Nanobody substitutions against a bacterial VOC domain-containing protein

The starting design was a 119-residue nanobody that sat with all three binding loops against a bacterial VOC domain-containing protein. The structures and binding outcomes here are all computed predictions, with no experimental measurements behind them.

Target sequence: MSELEHVNVTVPDPKATAGMLIDLFGWHIRWEGPSMEGQGYTVHVGSEKSYVALYTGPGPQTVPKKDASYVTRGGLNHLGVVVDDLDAVETKVKSLGFEPTSHADYEPGRRFYFTDADGVEIEVISYDKV

Starting nanobody: QVQLVESGGGLVQPGGSLRLSCAASGSIDLILGMGWYRQAPGEQRESVASMVFYAGPNYADSVKGRFTISRDNAKNTVALQMNSLKPEDTAVYYCHARLYISRKVEDYWGQGTQVTVSS

The predicted pose of the binder on its target:
């Protein structure tokens, strides 16, 4: 059986982004260190089953235009994270100064989106409507 | 073993300034945030200023414009510059940190430093 184990995302400060994900989702650092290819730094943060590999890249970074991924072939648009208590996570997201948007309540559950300081879009989902 | 050590408290006249400093030491995997709380005699401990490392600082309404929190990541240190001090600012000031250690997030507190604003 195959499972999606991780995605890799370029961010300016992997430790800072890892801290946000730990704070919001109760994740943990699975591994961190310099890239094996010798350039950049990586933090793996997630649950026991899956993680995000936060990576500096091998050199200077660029900032894409807002929503560029949605019109770019091969673009990755957002990360989806399922949580037990959507309202509690939304409160934490607001307390960090981020803006929850695109709230929906439909089968199989509820969700909202936010964009972090680095432009990473995250969908937060709960499947337990009651 | 993790320790938070505050310094910089003391006695000052109304309108004066003080700078508090707090250093976190020990085996720390990640600092999620650091900040300052205060407690006057007979009162509950209240948040004064805080800084999470992936967002901007927060201040209590009573200190906005007078107090500034800053950090030095290389030294695991947070400072609180307190200007235009008032008698109402008299309290024990506690450093607080949310630390990630061995896959756990826990709150740590300093032992407190007294700030007294009096004529």
């Amino acid at each position: 059986m195959s499972e999606l184990e991780h995605v890799n995302v370029t961010v300016p400060d992997p430790k800072a982004t890892a801290g946000m994900l730990i704070d919001l989702f109760g994740w943990h650092i699975r591994w961190e260190g310099p890239s094996m290819e010798g350039q950049g730094y990586t933090v793996h943060v997630g649950s026991e089953k899956s993680y995000v590999a936060l990576y500096t890249g091998p050199g200077p970074q660029t900032v894409p235009k807002k929503d560029a991924s949605y019109v770019t072939r091969g673009g990755l648009n957002h990360l989806g994270v399922v949580v037990d208590d959507l309202d509690a996570v939304e409160t934490k997201v607001k307390s960090l100064g981020f803006e929850p948007t695109s709230h929906a309540d439909y089968e199989p559950g509820r969700r909202f989106y936010f964009t972090d300081a680095d432009g990473v879009e995250i969908e937060v989902i709960s499947y337990d409507k009651v | 073993q993790v320790q938070l050590v505050e310094s910089g408290g003391g006695l000052v006249q109304p309108g004066g300034s003080l700078r508090l400093s707090c250093a976190a030491s020990g085996s720390i995997d990640l600092i999620l945030g650091m900040g300052w709380y205060r407690q006057a005699p007979g009162e509950q401990r209240e948040s004064v200023a805080s800084m999470v490392f992936y967002a901007g600082p927060n201040y209590a309404d009573s200190v906005k414009g007078r107090f500034t929190i800053s950090r030095d990541n290389a030294k695991n240190t947070v400072a609180l510059q307190m200007n235009s001090l008032k008698p109402e600012d008299t309290a024990v000031y506690y450093c607080h940190a949310r630390l990630y250690i061995s896959r756990k997030v826990e709150d740590y507190w300093g032992q407190g430093t007294q700030v007294t604003v009096s004529s």

Residues are numbered sequentially along each chain, not by an antibody scheme. In CDR1, binder Leu30 and Leu32 rested on Lys15 and Gly19, respectively, of a target helix. In CDR2, Val52 and Ala55 touched target Leu96, while Tyr54 lay across target Ala16, Gly19, Met20, Asp23 and Leu96 and hydrogen-bonded to Asp23.

In CDR3, Arg98 formed a salt bridge with target Asp23. Binder Tyr100 lay against target Ile22, His28 and Ile29, with a hydrogen bond to the Ile29 backbone, and binder Arg103 engaged target His28 and Glu48. Each variant was made from, and compared with, the best design so far, called the incumbent.

The CDR2 substitution p.Val52Tyr was predicted to strengthen binding. Tyrosine touched target Leu96 just as valine had, and binder Arg98 now lay near the like-charged target Lys92. The larger ring may have covered the leucine better, though the contacts alone did not explain the gain. This variant became the incumbent.

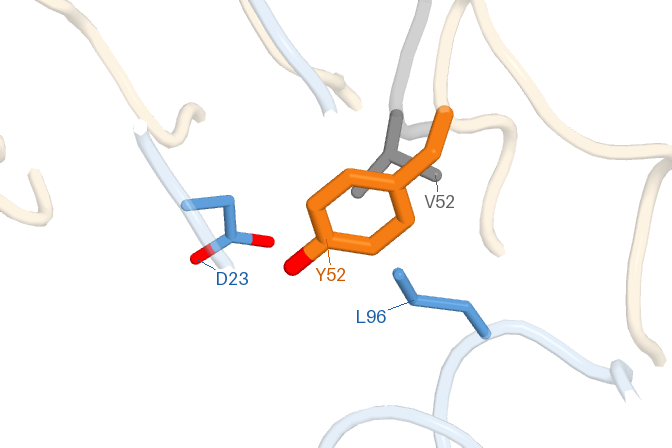
Binder p.Val52Tyr beside target Asp23 and Leu96, with the old side chain in gray, the new one in orange and target residues in blue. Only one of the repeated predictions is pictured each time, with dashes for its possible hydrogen bonds; only those that persist from model to model count as bonds in the text.

With p.Leu32Asp in CDR1, the nanobody was far less likely to bind, by the model. Leucine had covered target Gly19, and the variant could not be placed reliably. Glycine leaves the helix surface exposed, which probably suited a nonpolar partner better than a carboxylate that is costly to strip of water. Leu32 stayed.

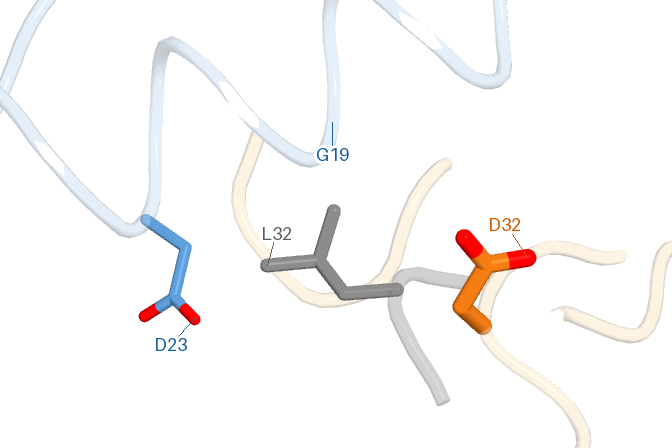
Binder p.Leu32Asp with target Gly19 and Asp23.

The CDR2 substitution p.Tyr54Arg was predicted to weaken binding greatly. Arginine kept target Ala16 and made a salt bridge with target Asp118, but gave up Gly19, Met20, Leu96 and the hydrogen bond to Asp23. The new charge pair apparently could not replace a ring fitted against the helical surface, and the incumbent stood.

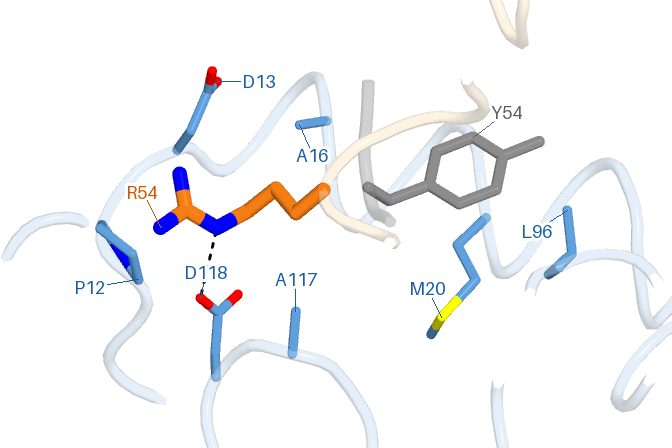
Binder p.Tyr54Arg among target residues including Ala16, Met20, Leu96 and Asp118.

At the same position, p.Tyr54Met made binding less likely, by the model. Methionine still touched target Ala16 and Met20, but reached Thr17 and the stretch from Asp116 to Asp118 in place of Gly19, Asp23 and Leu96. Hydrophobicity alone seemed insufficient without tyrosine's shape and hydroxyl, and the substitution was dropped.

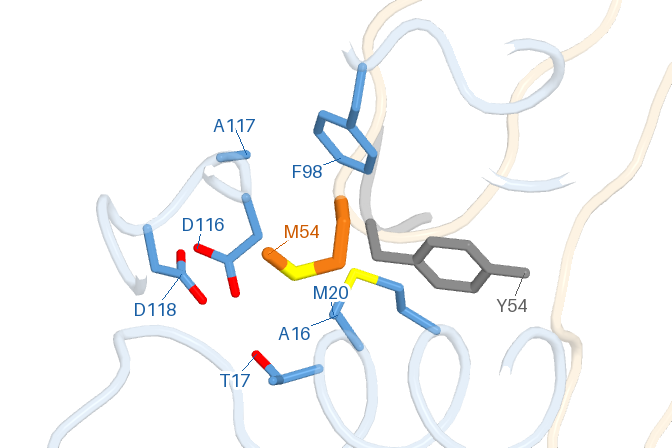
Binder p.Tyr54Met near target Ala16, Thr17, Met20 and Asp116 to Asp118.

In CDR1, p.Leu30Phe weakened predicted binding. Leucine had leaned on target Lys15, whereas phenylalanine met target Gly19 and Ile29 instead. The hydrocarbon stem of a lysine is a useful packing surface, and leucine may have fitted it in a way that the rigid ring could not. Leu30 was retained.

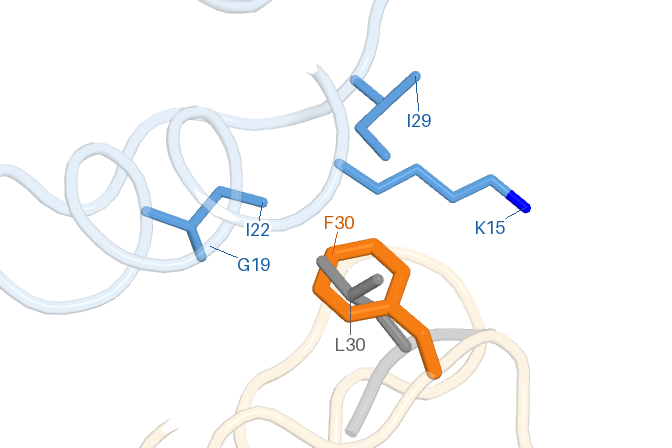
Binder p.Leu30Phe with target Lys15, Gly19, Ile22 and Ile29.

The variant carrying p.Val105Trp in CDR3 was much less likely to bind, by the model. Valine had only grazed target Ile22, and with tryptophan no dependable arrangement of the complex emerged. The bulky indole may have crowded the interface, since a light contact need not mean spare room. The incumbent was unchanged.

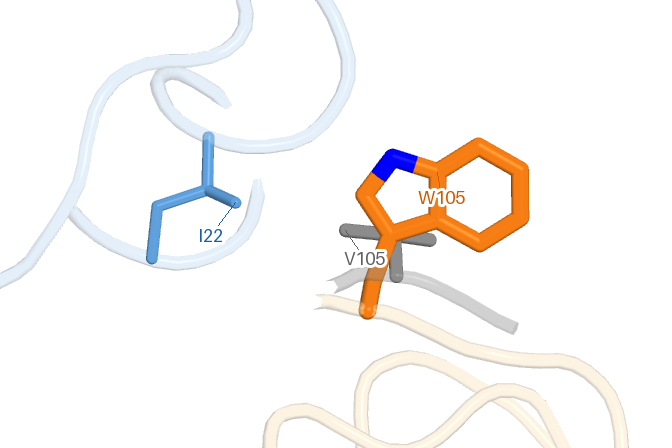
Binder p.Val105Trp beside target Ile22.

Back in CDR2, p.Tyr54Asp was predicted to weaken binding sharply. Of tyrosine's target partners, the short aspartate kept only Ala16, and it sat near the negative charge of target Asp118. Lost packing and charge repulsion probably both contributed. The variant was set aside.

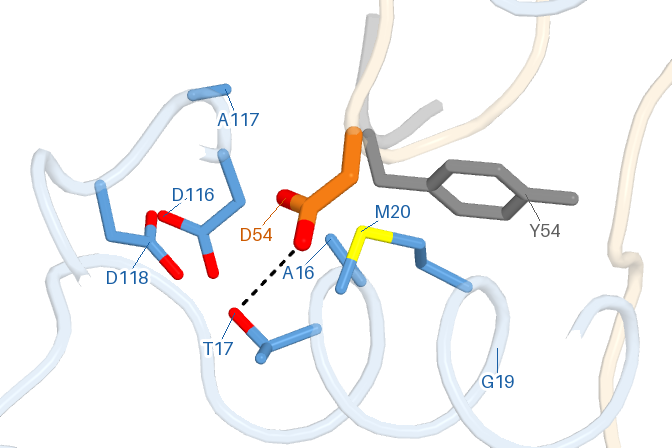
Binder p.Tyr54Asp among target residues including Ala16, Gly19, Met20 and Asp118.

The CDR1 substitution p.Leu30Gly left the nanobody far less likely to bind, by the model. It removed the side chain that had rested on target Lys15, and the binder's placement became uncertain. Glycine may also have loosened the loop. Together with the phenylalanine result, this suggested a need for a medium-sized aliphatic residue, and leucine remained.

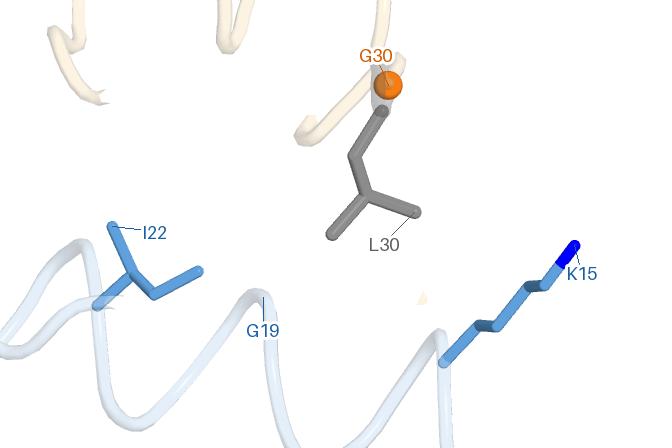
Binder p.Leu30Gly with target Lys15, Gly19 and Ile22.

With p.Phe53Asn in CDR2, the nanobody was more likely to bind, by the model. Phenylalanine had scarcely reached target Ala16, while asparagine settled against it. The smaller residue may have let the loop approach the helix more closely, or spared a poorly buried ring from exposure to water. It joined Tyr52 in the incumbent.

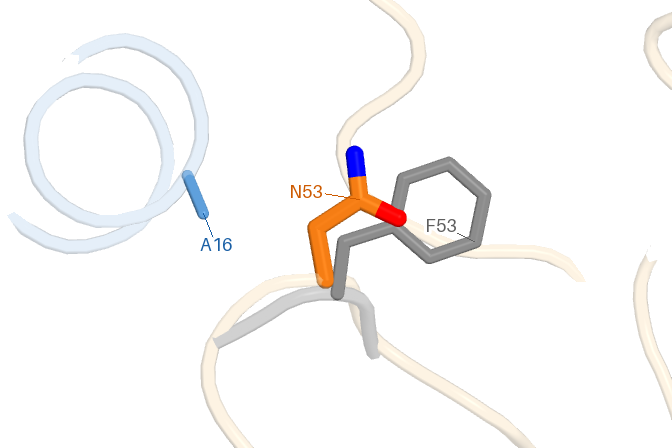
Binder p.Phe53Asn beside target Ala16.

Next door, p.Tyr54Glu brought a large predicted weakening of binding. Tyrosine's broad contact with the target helices gave way to a complex too uncertain to interpret. Although longer than aspartate, glutamate likewise lacks a ring and, when charged, cannot donate a hydrogen bond to target Asp23, which plausibly mattered. Tyr54 was kept.

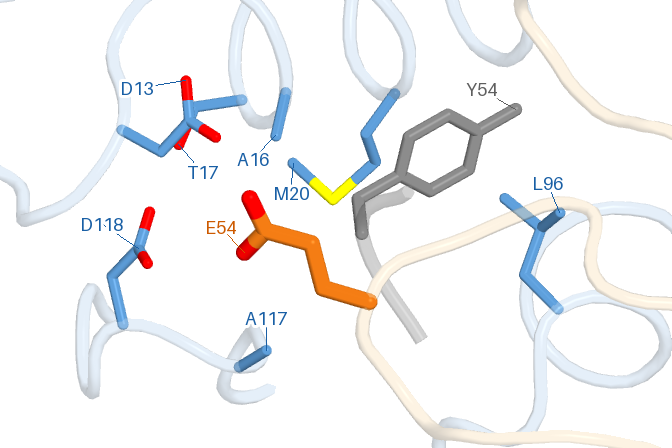
Binder p.Tyr54Glu among target residues including Ala16, Met20, Leu96 and Asp118.

In CDR3, p.Tyr100Trp made binding far less likely, by the model. Tryptophan still touched target Ile29 but lost the backbone hydrogen bond, along with Ile22 and His28. It instead met target Lys15, Ala18, Glu32 and Val43, hydrogen-bonding to Glu32.

The nanobody also shifted. Binder Arg103 traded its hydrogen bond to target His28 for one to the Glu32 backbone, binder Val105 settled on target Ile22, and binder Asn53 left target Ala16. The larger ring apparently could not reproduce tyrosine's fit at the strand, and the incumbent held.

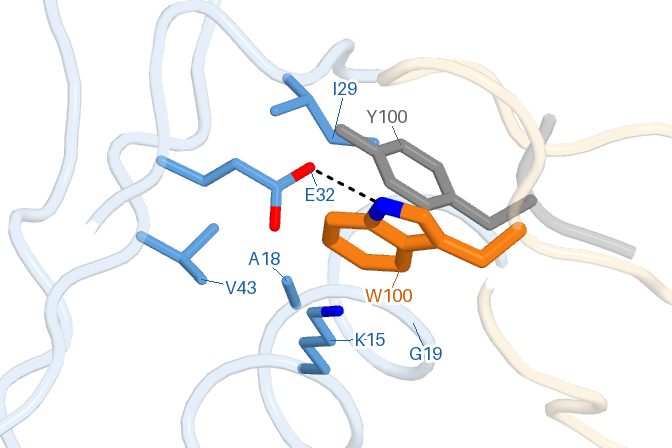
Binder p.Tyr100Trp, with the old binder overlaid on the new pose, near target Lys15, Ala18, Ile29, Glu32 and Val43.

The CDR2 substitution p.Asn58Phe strengthened predicted binding. Asparagine had only brushed target Ser95, Leu96 and Gly97, whereas phenylalanine lay against Leu96. The ring probably extended the nonpolar cover over that leucine. The variant became the incumbent, now carrying Tyr52, Asn53 and Phe58.

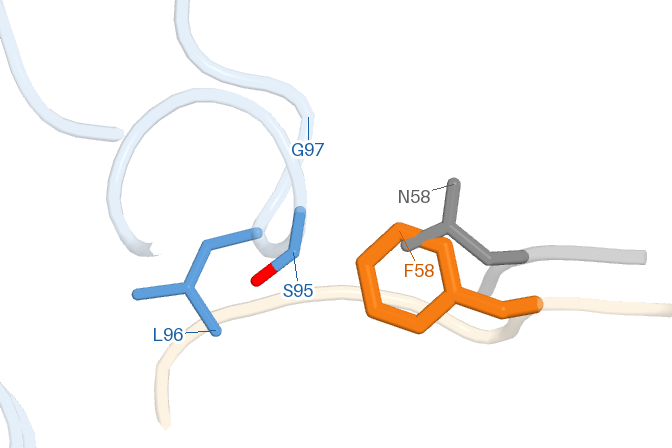
Binder p.Asn58Phe with target Ser95, Leu96 and Gly97.

After p.Arg103Gly in CDR3, the nanobody was less likely to bind, by the model. Arginine had rested on target His28, hydrogen-bonded to it and formed a salt bridge with target Glu48. Glycine made no lasting contact, and those missing interactions were the likely cost. Arg103 stayed.

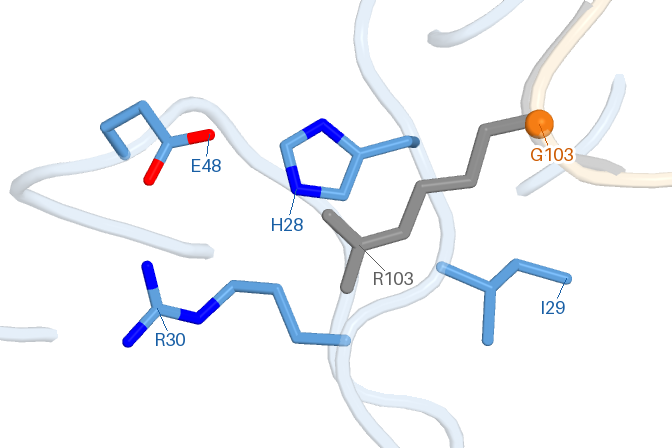
Binder p.Arg103Gly with target His28, Ile29, Arg30 and Glu48.

Also in CDR3, p.Arg98Gly was predicted to weaken binding severely. Glycine lost the packing and salt bridge with target Asp23, and the nanobody moved. Binder Asn53 and Tyr54 came off target Ala16, and Tyr54 no longer packed against Asp23. New contacts, including a salt bridge from binder Asp29 to target Lys15, did not compensate. Arg98 seemed to hold the binder in register despite the nearby target Lys92, and it was retained.

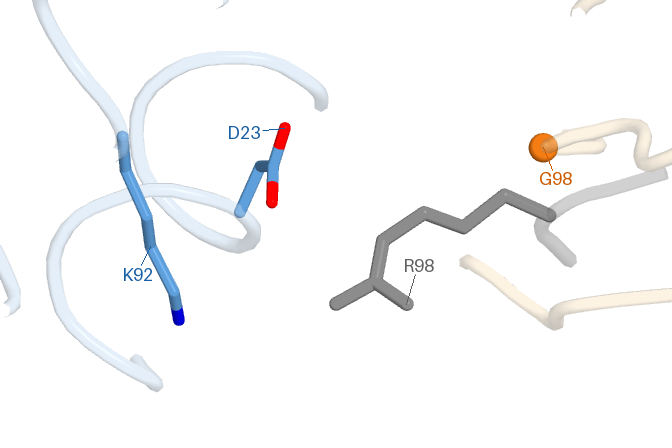
Binder p.Arg98Gly with target Asp23 and Lys92.

The CDR3 variant p.Arg103Phe was less likely to bind, by the model. Phenylalanine still lay on target His28 but could supply neither the hydrogen bond nor the salt bridge to Glu48, and binder Phe58 lost its contact with target Leu96. As with glycine, the result pointed to the value of arginine's polar interactions. The incumbent remained.

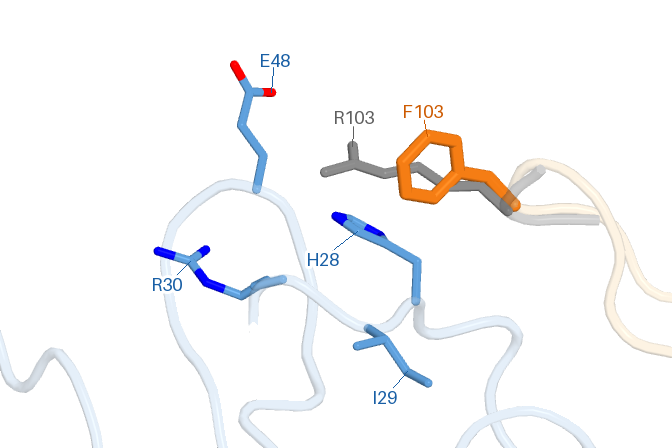
Binder p.Arg103Phe with target His28, Ile29, Arg30 and Glu48.

The best design overall combined p.Val52Tyr, p.Phe53Asn and p.Asn58Phe, all in CDR2. By the model, it was far more likely to bind than the starting design, and its interface was predicted with confidence.

Final nanobody: QVQLVESGGGLVQPGGSLRLSCAASGSIDLILGMGWYRQAPGEQRESVASMYNYAGPFYADSVKGRFTISRDNAKNTVALQMNSLKPEDTAVYYCHARLYISRKVEDYWGQGTQVTVSS

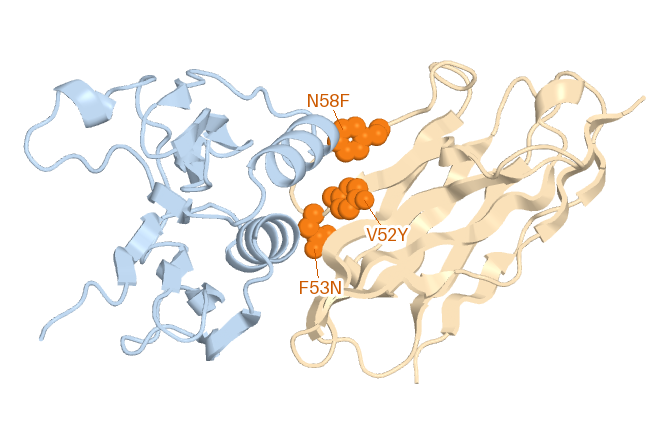
The whole final complex, with the target in pale blue, the binder in pale orange and side chains that differ from the start as orange spheres.

The predictions favored a binder anchored by Tyr54 across the target's helical surface, Arg98 paired with target Asp23, and Tyr100 bonded to the backbone of target Ile29, with Arg103 adding polar links to target His28 and Glu48. They preferred leucines at binder positions 30 and 32, against target Lys15 and Gly19. The gains came around this core, from aromatic side chains at binder positions 52 and 58 near target Leu96 and a smaller asparagine at 53 beside target Ala16. They disfavored charged residues or methionine at 54, aspartate at 32, added bulk at 30, 100 or 105, glycine at 30, and the loss of either interface arginine.